# Swapping side chains on a minibinder for a TIGR04076 family protein

The target is a TIGR04076 family protein from Chloroflexota.

Target sequence: MKTQRYIVTIKLVGNRNPCHIGHKIGDEWVFDYRTPEGMCSLAFNAMYPVLMGFRYGATFPWQDEPDVVTMACPDAGVNNVFELRRRPKE

Starting minibinder: NDPLAETEDLAEEEEVHLRAMKARSARMVDENQAMIDAGDLSAATKGRKRLYEILFDFFKRLLNQ

Folding the sequences together gives this model.
């Protein structure tokens, strides 16, 4: 059976304090199996399990929309919040 | 085997990677359950266990379909 793959856009939509490595609200990255260039490794590592699930069609109970889920970076002082929005890869 | 391919059967490389993710998910469930059994009542530990339960069930289904 064919497996539907998705492309996931990661967007920084909020934080408590400025990111130590310089990520800004509005910044975006694309996850399509390969690690996005320039993204904070700590944030990416924390999101990676969700990104892989989401890319292959997984859903999570805290989603506000069927194709949108949010994740926070591990740095509690900064608390970057990322919107993960997927679209079918066609 | 190109993991960037649109809609096709899982490539061999993808299958290897997804099996590793399934195994990681099972280990994370066990680790977070052990913390709970040791008295960790935090929402974070319960949430992580639930997250990896969801992912384990998903990857298991994906790989066995």

Every structure and binding effect here is a computed prediction, presumably a reasonable guess, and none has been measured.

## Y52R

How does Y52R affect binding? Very negatively, the prediction says, compared with the starting design, our first template. Binder Tyr52, in helix 2, rests against target Pro49, and with arginine there the binder cannot be placed reliably. Aromatic rings stack well on proline, and a flexible, charged chain is probably a poor substitute. Tyrosine stays.

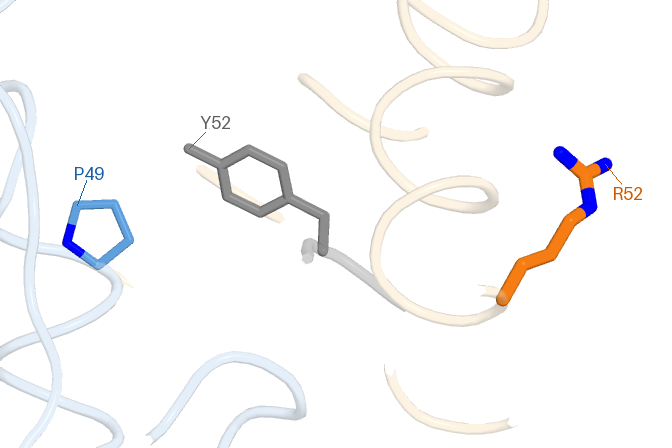
Y52R laid onto the template's pose near target Pro49, with the old side chain gray, the new one orange and target residues blue. In every panel, a dashed line is a polar contact in that particular model; the discussion ignores those that don't recur across predictions.

## E14Q

What is the expected outcome of E14Q? Probably diminished binding. Binder Glu14, in helix 1, forms a salt bridge with target Arg5 and both touches and hydrogen-bonds to target Tyr56. Glutamine has a similar shape but no charge, and it leaves the binding pose uncertain. That suggests the charge matters, and the swap is dropped.

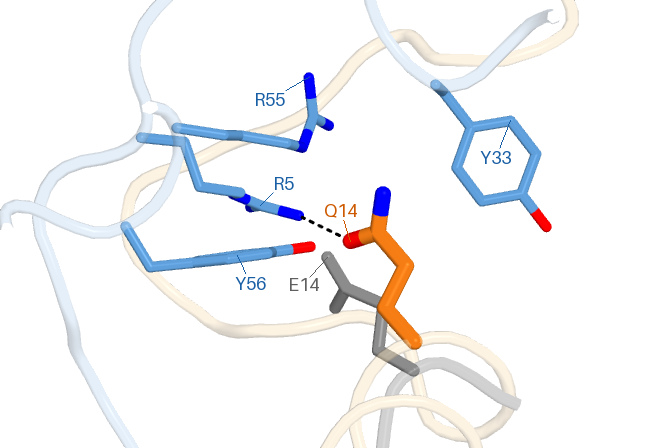
E14Q with target Arg5, Tyr33, Arg55 and Tyr56.

## E8T

Does E8T help or hurt? Neither, by prediction, so the template stands. Binder Glu8 lies in the N-terminal loop, where its backbone hydrogen-bonds to target Thr3 and Arg5. Threonine makes no lasting contact, and binder His17 loses its hydrogen bond to target Tyr48. However, binder Asp9 picks up target Lys2 and Thr3, which may compensate.

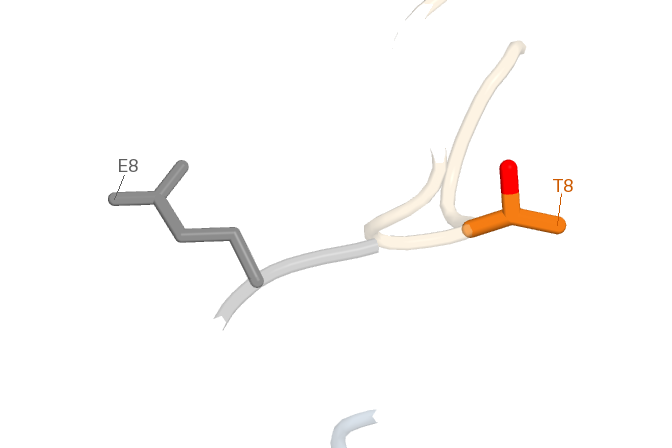
E8T, with the old binder laid onto the new pose and no target residue near enough to draw.

## L4F

Is the L4F design a better binder than the template? No, they are predicted to be on par. Binder Leu4, in the same loop, touches target Asp32 and makes a backbone hydrogen bond to target Lys89. Phenylalanine holds neither contact, which hints that they contribute little. Leucine remains.

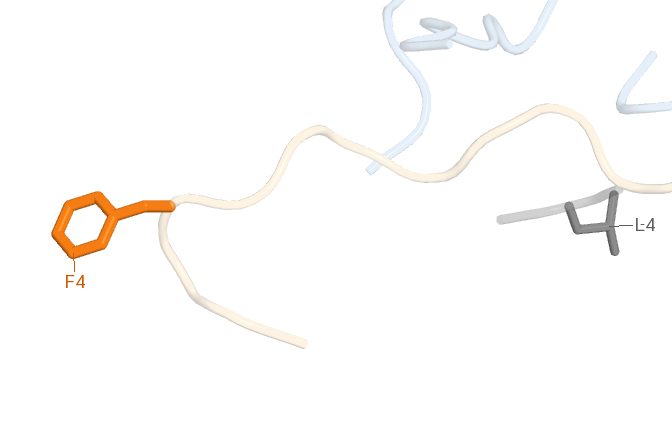
L4F, with the old binder overlaid on the new pose and no target residue in range.

## E14W

What impact does E14W have? Most likely a strongly negative one on predicted binding. Tryptophan cannot reproduce the salt bridge from binder Glu14 to target Arg5, and no dependable pose emerges. Glutamine also removes the charge but costs less, so the bulky ring may additionally fit badly beside target Tyr56. The template keeps glutamate.

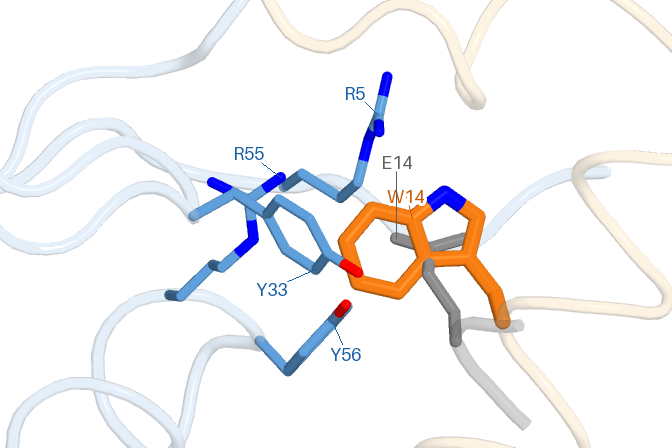
E14W with target Arg5, Tyr33, Arg55 and Tyr56.

## E8G

What should we expect from E8G? Improved binding, according to the prediction. Like the glutamate it replaces, binder Gly8 hydrogen-bonds through its backbone to target Thr3 and Arg5. Elsewhere, binder Glu6 gains a backbone hydrogen bond to target Gln4, and binder Phe58 meets target Gly53.

The bonds at position 8 need no side chain. Glycine's flexibility may let the loop settle in a way that glutamate and branched threonine do not. This design becomes the template.

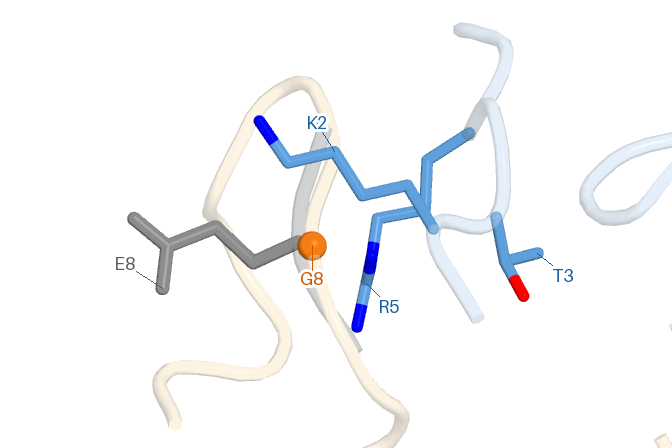
E8G with target Lys2, Thr3 and Arg5.

## P3Y

Is P3Y a help or a hindrance? Neither, as modelled. Binder Pro3, in the loop, leans on target Tyr33 and makes a backbone hydrogen bond to target Arg55, whereas tyrosine finds no stable partner. Nearby loop hydrogen bonds also go, but binder Leu18 and Met21 reach target Met52, perhaps balancing the loss. The swap is not kept.

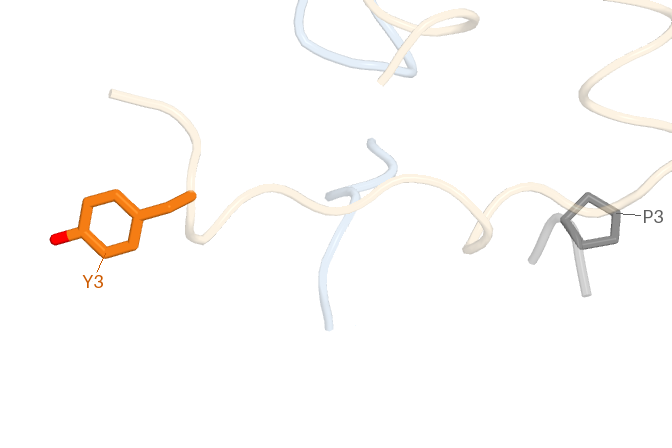
P3Y, with the old binder placed on the new pose and no target residue close enough to show.

## L4R

Does L4R beat the template? No, their predicted binding is about equal, and leucine stays. Arginine gives up the backbone hydrogen bond from binder Leu4 to target Lys89, and the loop loses bonds to target Gln4, Arg5 and Arg55. Helix 1 may make up for this: binder Leu18 and Met21 touch target Met52, while binder Arg24 bonds to the backbone of target Asn45.

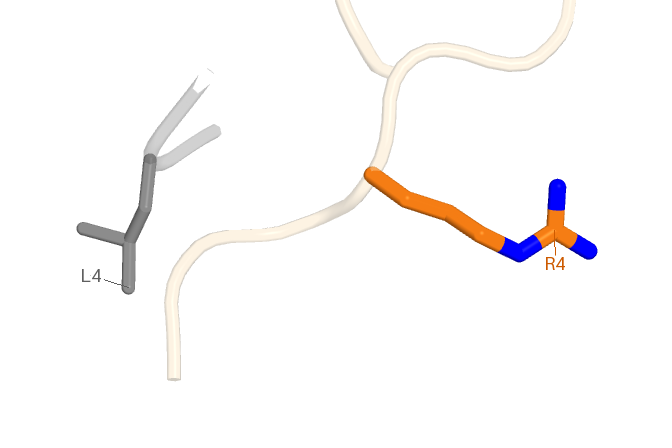
L4R, with the old binder laid onto the new pose and no target residue within drawing distance.

## L4Y

How would you describe the impact of L4Y? Negative for predicted binding, so it is set aside. Tyrosine also loses the backbone bond to target Lys89. Binder Pro3 lets go of target Tyr33 and Arg55, and binder Glu6 loses its bond to target Gln4, though new contacts form with target Lys2 and Met52. Phenylalanine and arginine shed loop contacts without a penalty, so the contacts do not clearly explain this result.

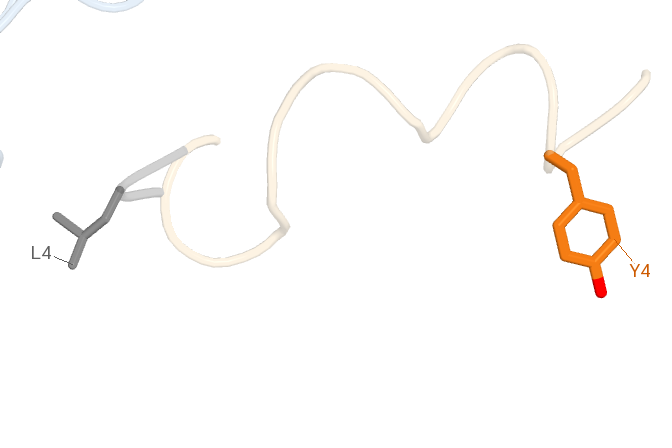
L4Y, with the old binder overlaid on the new pose and no target residue near enough to appear.

## L18K

What is the likely outcome of L18K? Much weaker predicted binding. Binder Leu18, in helix 1, sits against the ring of target Tyr56, and with lysine the complex has no trustworthy arrangement. Placing a charge at this greasy contact is probably costly. The template is unchanged.

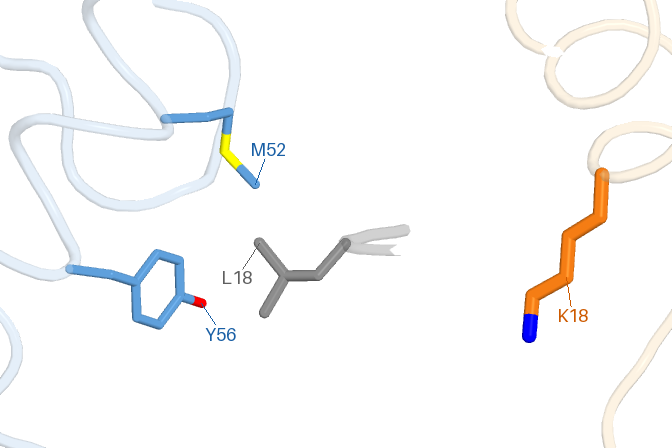
L18K laid onto the template's pose, with target Met52 and Tyr56.

## L55Q

Does L55Q hurt or help? It is predicted to hurt badly. Binder Leu55, in helix 2, nestles against target Pro49 and Phe60, while the glutamine design cannot be positioned with confidence. Those nonpolar side chains offer an amide no hydrogen bonds in exchange for the water it sheds, which plausibly explains the drop. Leucine is retained.

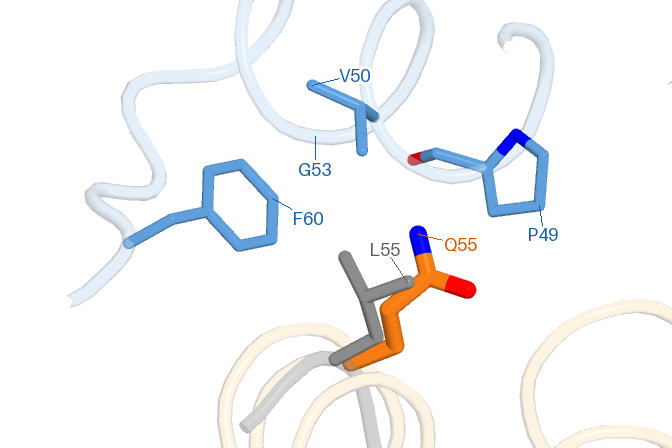
L55Q with target Pro49, Val50, Gly53 and Phe60.

## L55M

Is the L55M design better than the template? No, it is predicted to be a poorer binder, though the loss is smaller than with glutamine. Methionine preserves the contacts with target Pro49 and Phe60, but binder Phe59, a helical turn away, loses target Met52 and Gly53. Shape seems to matter as well as hydrophobicity, and the branched leucine stays.

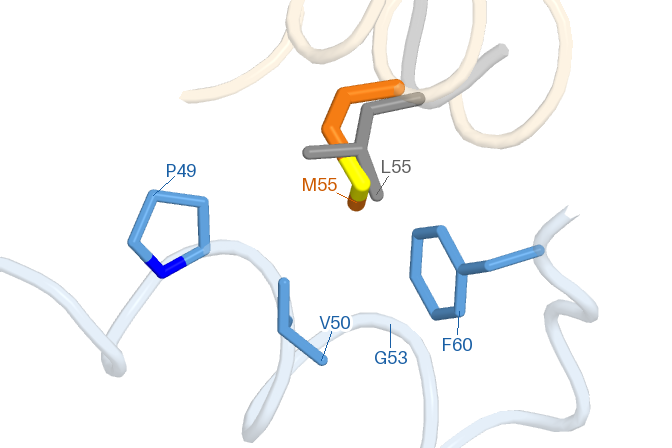
L55M with target Pro49, Val50, Gly53 and Phe60.

## L51F

What effect does L51F have on binding? A negative one, as computed. Binder Leu51, in helix 2, contacts target Val50, Phe60 and Trp62. Phenylalanine keeps these and adds target Pro49, yet binder Phe58 loses target Gly53 and binder Thr7 loses target Gln4. The larger ring may nudge the rest of the interface out of place. The swap is dropped.

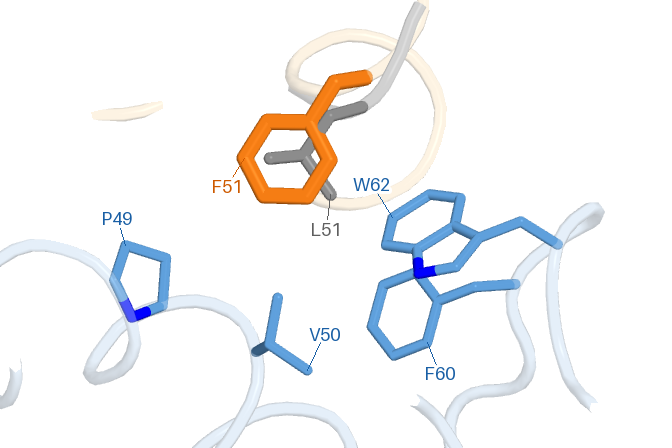
L51F with target Pro49, Val50, Phe60 and Trp62.

## R24S

What outcome is expected for R24S? Probably unchanged binding. Binder Arg24, in helix 1, only grazes target Asn45, Tyr48 and Pro49, and serine makes no persistent contact, so there seems to be little to lose. Binder Met21 gains target Met52 while binder Phe58 loses target Gly53. The template keeps arginine.

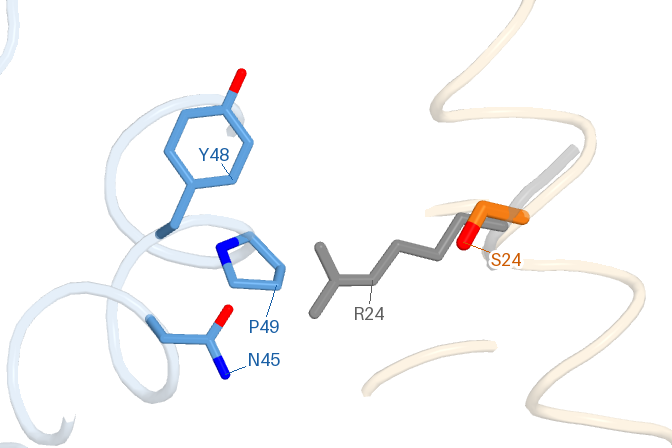
R24S with target Asn45, Tyr48 and Pro49.

## H17K

Will H17K help or hurt? It is predicted to help. In this template, binder His17 in helix 1 both touches and hydrogen-bonds to target Tyr33. Lysine keeps only the packing, for which its long hydrocarbon stem is well suited.

Binder Leu18 gains target Met52 and binder Asp9 gains hydrogen bonds to target Thr3, while binder Pro3 and Leu4 lose contacts. The benefit may come from this wider adjustment, since the local contacts alone do not explain it. H17K joins E8G in the template.

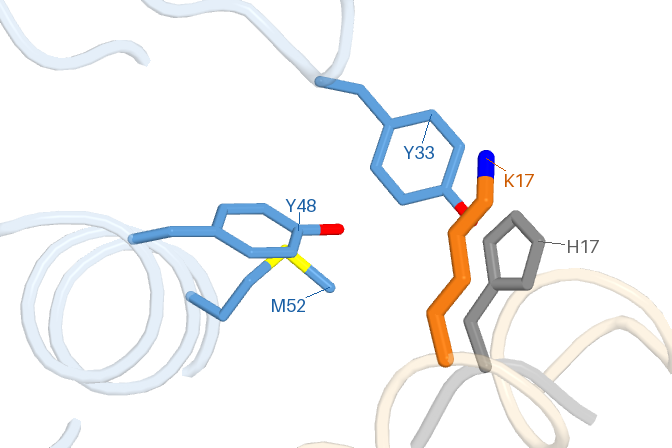
H17K with target Tyr33, Tyr48 and Met52.

## D9P

Does D9P make a better binder than the template? Yes, by prediction. Binder Asp9, in the loop, touches and hydrogen-bonds to target Thr3, and its backbone bonds to target Arg5. Proline keeps only the Arg5 bond, but binder Pro3 regains target Tyr33 and Arg55 and adds a backbone bond to target Arg5. Proline restricts the backbone, so it may hold the loop in a shape that fits the target. The swap is carried forward.

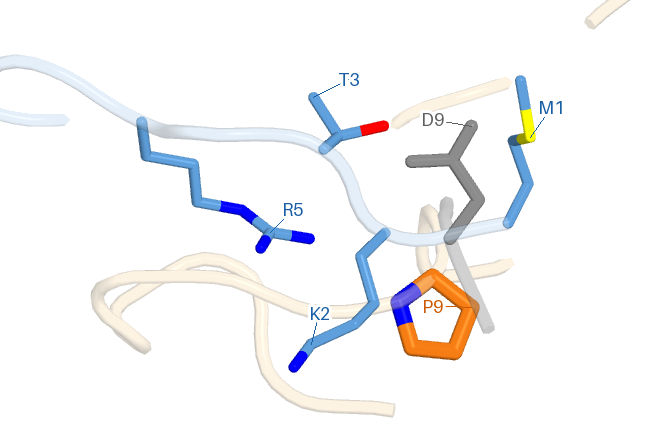
D9P with target Met1, Lys2, Thr3 and Arg5.

## E8G/D9P/H17K

The best design overall is E8G/D9P/H17K. It is predicted to bind far better than the start, with a confidently modelled interface.

Final sequence: NDPLAETGPLAEEEEVKLRAMKARSARMVDENQAMIDAGDLSAATKGRKRLYEILFDFFKRLLNQ

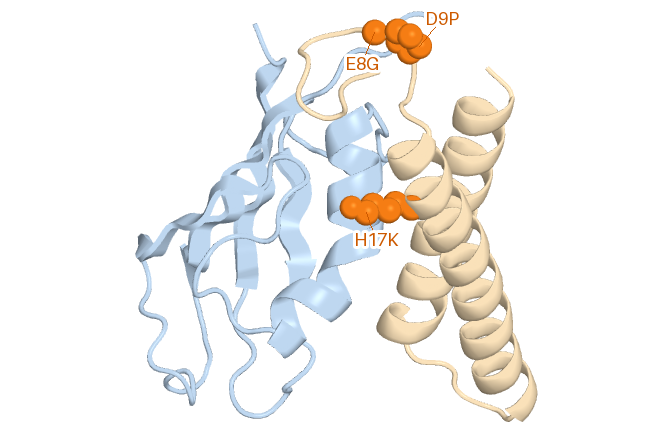
The whole E8G/D9P/H17K complex, with the target pale blue, the binder pale orange and the changed side chains as orange spheres.

## What this target wants from a binder

The predictions favor a closely fitted hydrophobic face on helix 2. Binder Leu51, Tyr52, Ile54 and Leu55 cover target Pro49, Val50 and Phe60 through Trp62. Leucine is preferred over phenylalanine at 51 and over methionine or glutamine at 55, and tyrosine is strongly preferred over arginine at 52. Binder Phe58, Phe59 and Leu62 extend this face toward target Met52 and Tyr56, although they, like Ile54, are untested by swaps.

On helix 1, the predictions favor a negative charge at binder position 14, where glutamate pairs with target Arg5 and Arg55 in the final design. They also favor leucine at 18, against target Met52 and Tyr56, and lysine at 17, beside target Tyr33.

The binder's N-terminal loop attaches largely through its backbone and does best with Gly8 and Pro9. Swaps at binder positions 3, 4 and 24 bring no predicted gain, and tyrosine at 4 does harm. The main things to avoid are charged or polar side chains in the hydrophobic contacts, extra bulk at 51, and losing the charge at 14.